Biochemist: The target is a steroid delta-isomerase from Burkholderiaceae, with this sequence: MPQGPDSAAMKATLLAYVERFNAGDAEGVAALYADDATVEDPVGTQPIVGKPAILAFYQHATALGARLEVVAPPRGSHGNAAALTFAVHARLEGRPARIDVTDIMTFGDDGKIRSMRAHWGPDDVHFV

The starting design is a 70-residue minibinder: SVEEEVVAALEAALERYPNERFREEALEAYRFFSRFAREPGLTEEEKDRYWLAFAQMLFWFIFGYEQRHR

Predicted starting complex, target first:
Amino acid sequence: MPQGPDSAAMKATLLAYVERFNAGDAEGVAALYADDATVEDPVGTQPIVGKPAILAFYQHATALGARLEVVAPPRGSHGNAAALTFAVHARLEGRPARIDVTDIMTFGDDGKIRSMRAHWGPDDVHFV
Amino acid sequence: SVEEEVVAALEAALERYPNERFREEALEAYRFFSRFAREPGLTEEEKDRYWLAFAQMLFWFIFGYEQRHR
């Protein structure tokens, strides 16, 4: 009988984010975001603001061929935030690397992502 | 301006990291985002948002280079 917040919907959005990114569907990724959303990736850098710039960012990022691997089930909350823990498989200076990341996303009442903050530091990067 | 700051950061990075692959990737990203930032009809705020998106991509390339050569 759990009658909680829309935790399951937030988890589904996190998984849709991964699926769309891996399909190279930058427009589909951006569509999950609110019009005035922010992307701070990584945490500690200047955020990208607004859906048009977010779309351009994901168009470029997906074209580089990065791939996301979910490594733990997404976590919801009793509020408007949810967490996704995954690995990014990318090339850094042409060499394959794995980056261990946790994204914290906040959501608006319309179910769109308001903010995304990608948590990873230099020690989370591993060359293969 | 945001554009001036970002372009200065790009120029400094190209001087600090004289690697051909880094140069190619950074300039490709610059060309990609500058096409959006220079479309007719944008406000200064809209242009700034595209330049900040490029700055984020430049951060990735700088960071990747530094991690690889640690």
């Amino acid at each position: 009988m759990p009658q909680g917040p829309d935790s399951a919907a937030m988890k589904a959005t996190l998984l849709a984010y991964v699926e769309r990114f891996n399909a190279g569907d930058a427009e589909g990724v951006a569509a999950l975001y609110a019009d005035d959303a922010t992307v701070e990736d990584p945490v500690g850098t200047q955020p990208i603001v607004g859906k048009p710039a977010i779309l351009a960012f994901y168009q470029h990022a997906t074209a580089l061929g990065a791939r996301l691997e979910v490594v733990a089930p997404p976590r919801g909350s009793h509020g408007n935030a949810a967490a996704l823990t995954f690995a990014v498989h990318a090339r850094l200076e042409g060499r394959p690397a794995r980056i261990d990341v946790t994204d914290i996303m906040t959501f608006g009442d319309d179910g769109k992502i308001r903010s995304m903050r990608a948590h990873w530091g230099p020690d989370d990067v591993h060359f293969v | 301006s945001v554009e001036e700051e970002v372009v200065a950061a790009l120029e400094a990075a190209l001087e600090r990291y004289p690697n051909e692959r880094f140069r190619e990737e950074a300039l490709e990203a610059y060309r990609f985002f500058s096409r959006f930032a220079r479309e007719p009809g944008l406000t200064e705020e809209e242009k700034d948002r595209y330049w900040l998106a490029f700055a984020q991509m430049l951060f990735w390339f700088i960071f990747g280079y530094e991690q690889r050569h640690r």

Where does it sit?

Structural biologist: Its second and third helices cover the target helix carrying Ala56, Phe57 and His60, and reach the target's Asp41 to Val49 loop and the regions around Glu93 and Phe127. All structures and outcomes here are computed predictions, with nothing measured in a lab. Each mutant is compared with the parent sequence, meaning the best design so far.

Biochemist: Take valine in place of binder Gln56. Better binder, worse, or equivalent?

Structural biologist: Predicted to be far worse, so glutamine stays. From the third helix, Gln56 hydrogen-bonds to the target's Thr45 and Asp41 backbone while resting against Ile48 and Phe57. Valine keeps the hydrophobic contacts but has no polar tip for those bonds, which probably explains the loss.

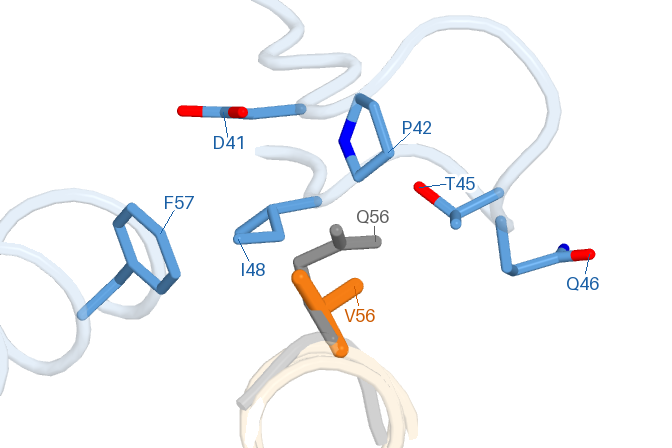
Valine in place of Gln56, with the old side chain gray, the new one orange, and target residues including Asp41, Thr45, Ile48 and Phe57 blue. Throughout, dashed lines are the polar contacts of just the one model drawn; the text counts only contacts that most of the models share.

Biochemist: Is alanine in place of Arg68 enhancing, neutral or detrimental?

Structural biologist: Enhancing, by prediction, and it is carried forward. Near the end of the third helix, Arg68 lies against target Glu93, Arg95 and Phe127, bringing like charges together. Alanine still meets Glu93 and Phe127, and its backbone hydrogen-bonds to Arg95. Relief of the repulsion between the arginines is the likely benefit.

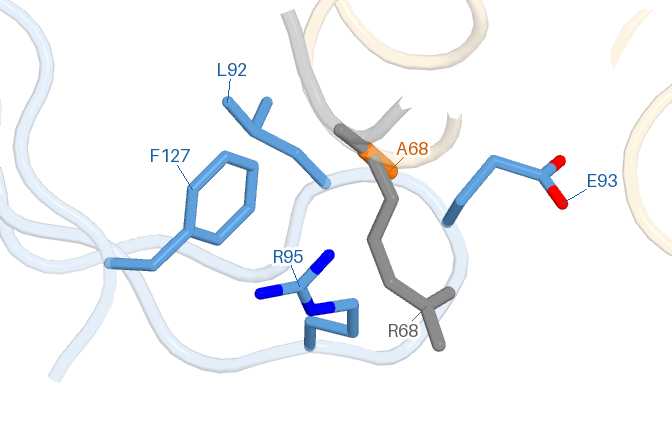
Alanine in place of Arg68, near target Glu93, Arg95 and Phe127.

Biochemist: Is asparagine in place of Phe59 likely to strengthen binding?

Structural biologist: Yes, that is the prediction, and it joins the parent sequence. In the third helix, Phe59 covers target Pro42 and Thr45, whereas asparagine only grazes Thr45. Binder Phe63 takes up both contacts, leaving target Pro122 and Val125. Perhaps the bulky ring at 59 keeps its neighbour from settling against that loop.

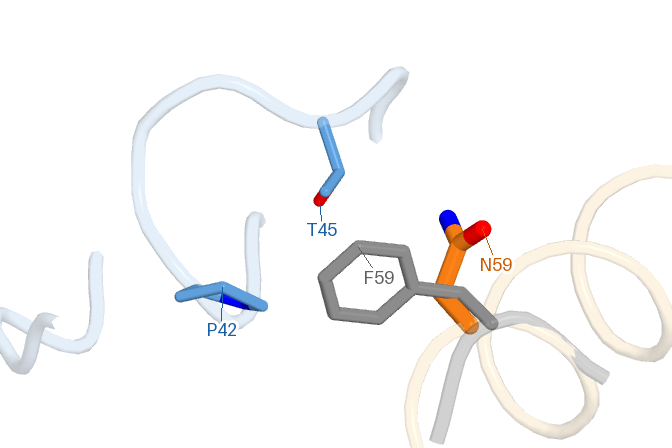
Asparagine in place of Phe59, beside target Pro42 and Thr45.

Biochemist: How would you rate serine in place of Asn19, lysine in place of Glu25 and alanine in place of Gln67, together?

Structural biologist: A better binder as modelled, and all three are kept. Serine preserves the binder loop's hydrogen bond to target Glu93. Lysine, in the second helix, removes a negative charge near that glutamate and just brushes target Arg91. Alanine, in the third, keeps target Val125 and Phe127 but gives up Pro122. Binder Trp60 also gains a hydrogen bond to the target's Asp41 backbone. Less repulsion may help, but no single replacement can be credited.

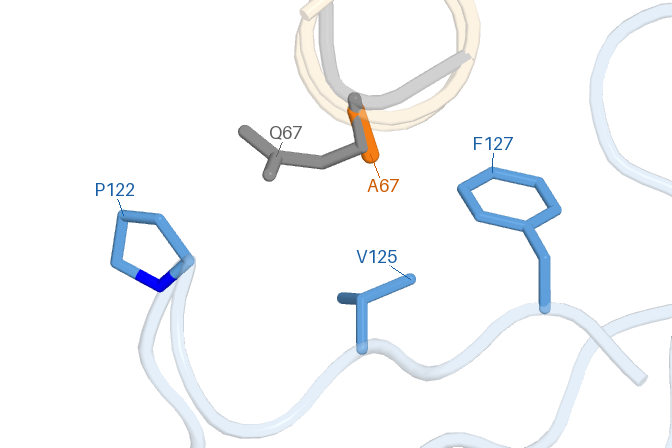
Alanine in place of Gln67, with target Pro122, Val125 and Phe127.

Biochemist: How would you classify isoleucine in place of Phe61?

Structural biologist: Neutral for predicted affinity, so it isn't adopted. This third-helix phenylalanine touches target Leu64, while isoleucine finds no lasting partner. Binder Met57 picks up Leu64, which may compensate.

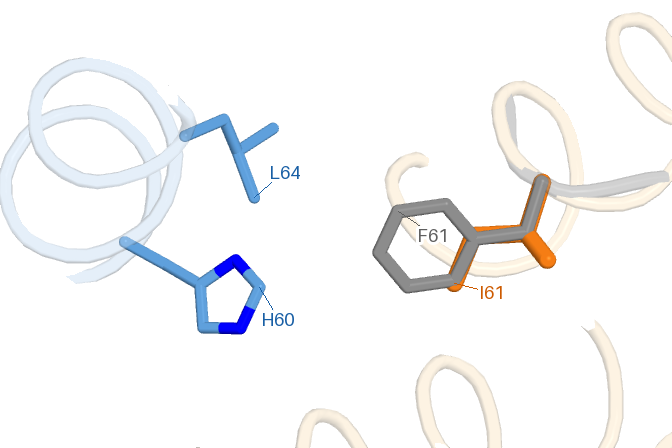
Isoleucine in place of Phe61, near target His60 and Leu64.

Biochemist: Would tryptophan in place of Met57 tighten binding?

Structural biologist: No, it is expected to weaken it greatly, and methionine stays. Met57 reaches from the third helix to target Phe57, His60 and Ala61; tryptophan keeps only His60. Farther off, binder Ser19 loses its hydrogen bond to target Glu93. A flexible chain apparently fits where a large, rigid ring disturbs the binder's seating.

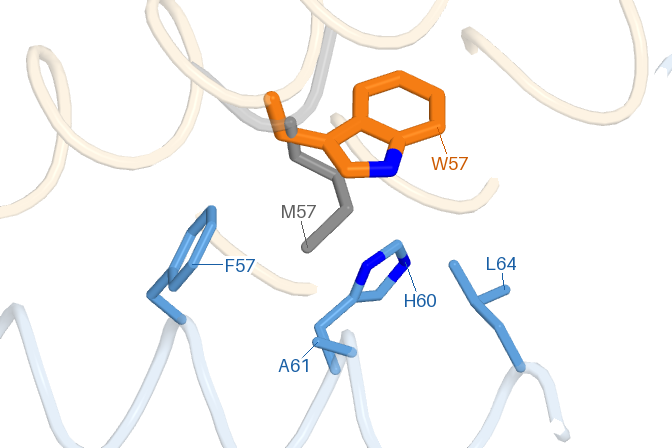
Tryptophan in place of Met57, with target Phe57, His60, Ala61 and Leu64.

Biochemist: Histidine in place of Tyr65: better, worse or equivalent?

Structural biologist: Equivalent in the predictions, leaving the parent sequence unchanged. Either ring leans from the third helix onto target Glu93, so the smaller one seems sufficient.

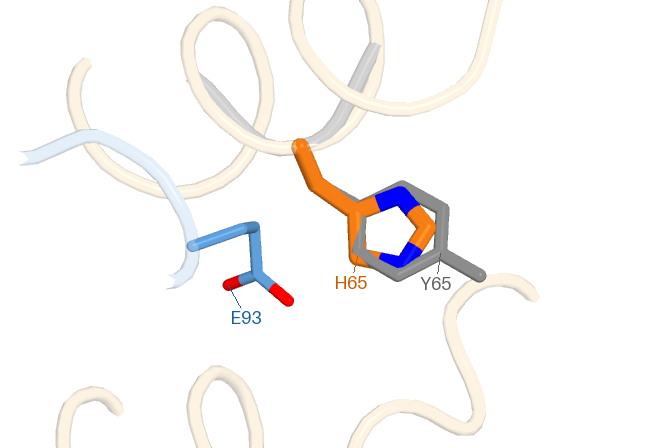
Histidine in place of Tyr65, beside target Glu93.

Biochemist: What effect does glutamine in place of Trp60 have on affinity?

Structural biologist: A neutral one, as computed, so tryptophan remains. Trp60, in the third helix, bonds to the target's Asp41 backbone and contacts Phe57, Ala61 and Leu64. Glutamine loses that hydrophobic packing but keeps the backbone hydrogen bond and also bonds to the Asp41 side chain. The polar gain may offset the lost surface.

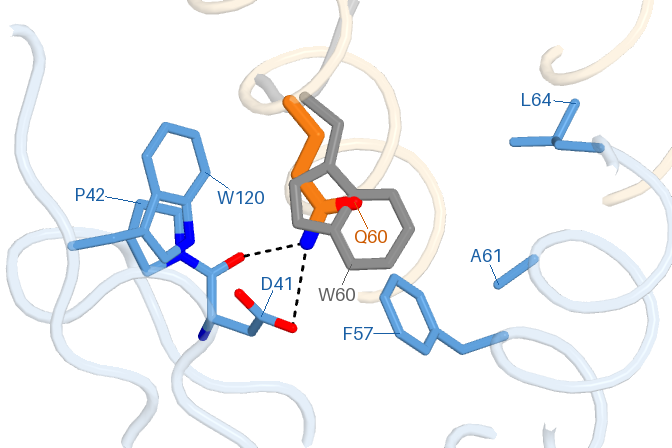
Glutamine in place of Trp60, with target Asp41, Phe57, Ala61 and Leu64.

Biochemist: Is threonine in place of Arg21 likely to help?

Structural biologist: No, it is predicted to be neutral and isn't retained. Arg21, in the second helix, lies along target Glu93 and Gly94. The shorter threonine reaches only Glu93, suggesting that neither the positive charge nor the glycine contact matters much.

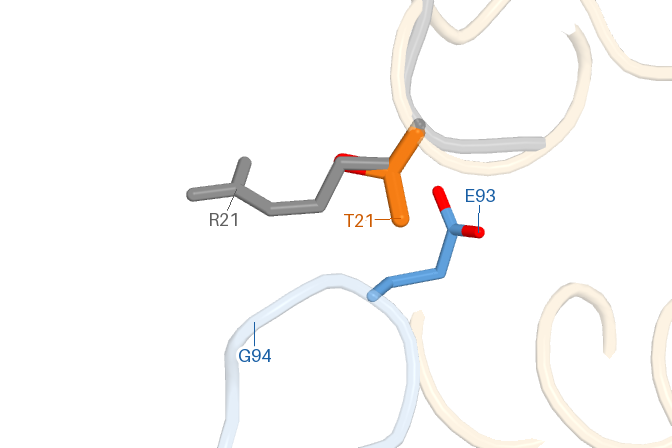
Threonine in place of Arg21, near target Glu93 and Gly94.

Biochemist: How does the mutant with valine in place of Tyr50 compare?

Structural biologist: It is modelled as an equivalent binder, so tyrosine stays. Early in the third helix, Tyr50 spans target Pro52, Ala53 and Ala56, while valine meets only Ala53. Binder Phe36 and Leu42 gain contact with Pro52, possibly covering for the missing ring.

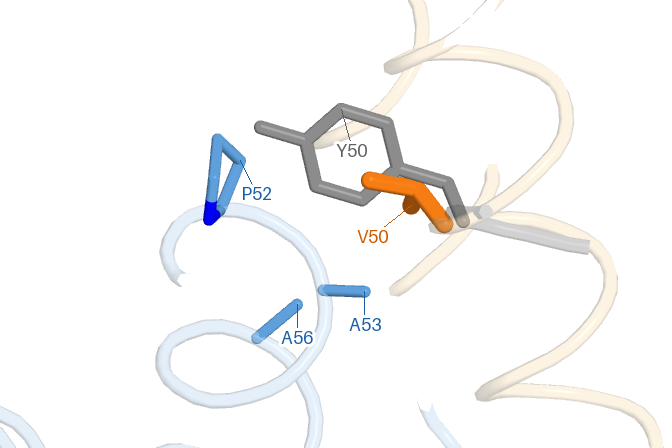
Valine in place of Tyr50, with target Pro52, Ala53 and Ala56.

Biochemist: Asparagine in place of Leu52: enhancing, neutral or detrimental?

Structural biologist: Neutral by prediction, and not carried forward. Both side chains rest on target Gln46 from the third helix, so this polar partner doesn't seem to need a hydrophobic neighbour.

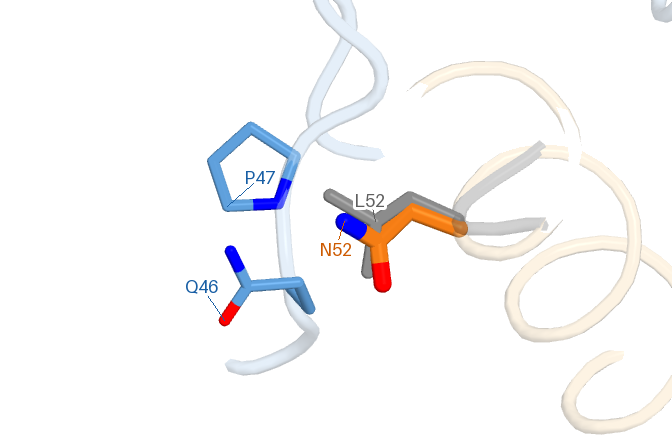
Asparagine in place of Leu52, beside target Gln46 and Pro47.

Biochemist: Should leucine in place of Asn59 strengthen binding?

Structural biologist: No, the expected effect is neutral, and asparagine remains. Leucine touches target Thr45 just as asparagine now does. That suggests the earlier gain here comes from removing the phenylalanine ring rather than from adding polarity.

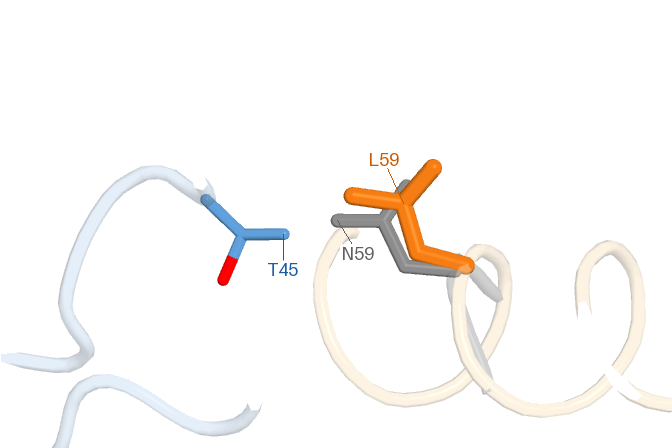
Leucine in place of Asn59, next to target Thr45.

Biochemist: Consider alanine in place of Phe32, tryptophan in place of Phe33 and tyrosine in place of Phe63. Better, worse or equivalent?

Structural biologist: A far worse binder in the predictions, so none is kept. In the second helix, Phe32 covers target Ala56, Gln59 and His60, whereas alanine scarcely reaches His60. Tryptophan at 33 retains target Ala56, Phe57 and His60, and tyrosine at 63 retains Pro42, Thr45 and Trp120. Losing the Phe32 ring is a plausible cause, but the extra bulk at 33 or the hydroxyl at 63 could also contribute.

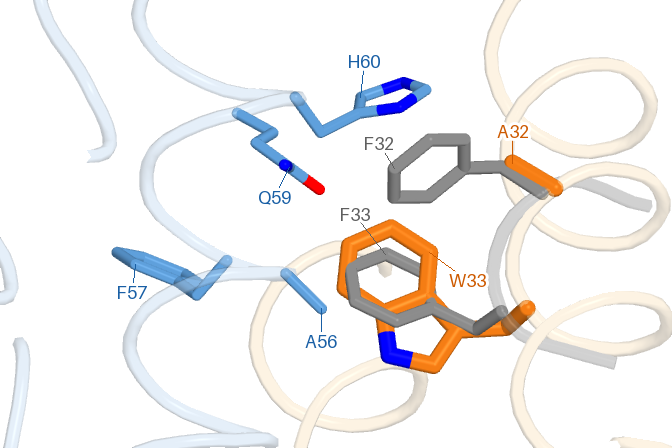
Tryptophan in place of Phe33 and alanine in place of Phe32, with target Ala56, Phe57, Gln59 and His60.

Biochemist: How would you class methionine in place of Phe63?

Structural biologist: As neutral for computed affinity, so the parent sequence stands. Methionine keeps target Pro42 and Trp120 but loses Thr45. A flexible hydrophobic chain appears to serve about as well as the ring.

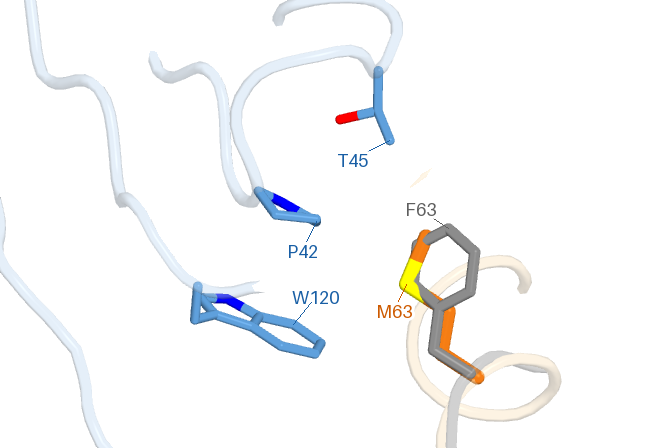
Methionine in place of Phe63, near target Pro42, Thr45 and Trp120.

Biochemist: Is binding likely to improve with lysine in place of Phe32, asparagine in place of Gln56 and isoleucine in place of Trp60?

Structural biologist: No, it is predicted to weaken, and the mutant is set aside. Lysine keeps target His60 but loses Ala56 and Gln59. Asparagine still hydrogen-bonds to the target loop but no longer reaches Phe57. Isoleucine touches only target Phe57, and its side chain cannot bond to the Asp41 backbone. Each gives something up, and their effects can't be separated.

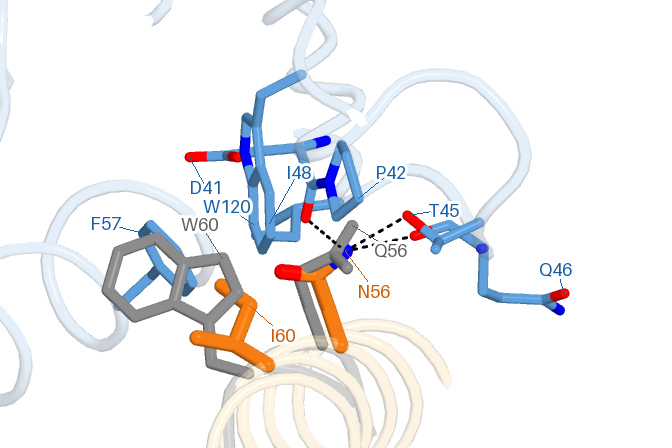
Asparagine in place of Gln56 and isoleucine in place of Trp60, with target Asp41, Thr45, Gln46, Ile48 and Phe57.

Biochemist: And isoleucine in place of Ala67: better, worse or the same?

Structural biologist: About the same as modelled, so alanine stays. Isoleucine adds target Pro122 to the Val125 and Phe127 contacts. The contacts don't clearly explain why the extra packing brings no gain.

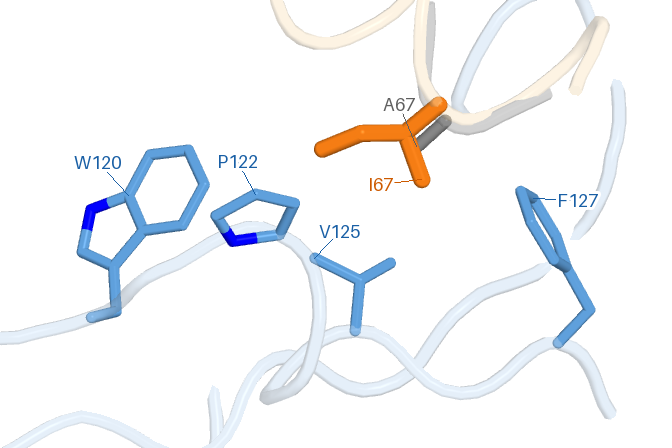
Isoleucine in place of Ala67, with target Pro122, Val125 and Phe127.

Biochemist: Which design ranks highest overall?

Structural biologist: The one carrying Ser19, Lys25, Asn59, Ala67 and Ala68. It is predicted to bind far better than the start, with a confidently modelled interface: SVEEEVVAALEAALERYPSERFREKALEAYRFFSRFAREPGLTEEEKDRYWLAFAQMLNWFIFGYEAAHR

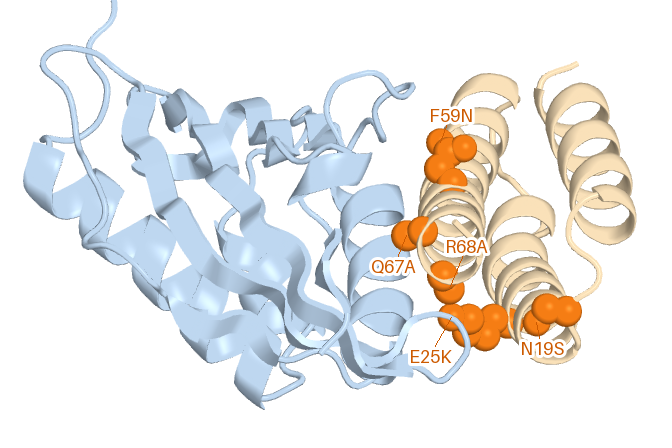
The whole final complex, with the target pale blue, the binder pale orange, and side chains that differ from the start as orange spheres.

Biochemist: What does this target want from a binder?

Structural biologist: The predictions favor hydrophobic cover for the target helix around Phe57 and His60, with flexible methionine at binder position 57. Phenylalanines at 32 and 33 also appear useful, though that evidence comes from combined replacements. Beside the target's Asp41 loop, they favor hydrogen-bonding side chains: glutamine at 56, and tryptophan or glutamine at 60. Position 63 accepts phenylalanine or methionine, 59 suits asparagine or leucine, and 68 suits alanine. Positions 21, 50, 52, 61, 65 and 67 tolerate the single replacements examined.

They disfavor valine at 56, bulky rings at 57 or 59, and a positive charge beside target Arg95. A negative charge near target Glu93 may be worth avoiding too.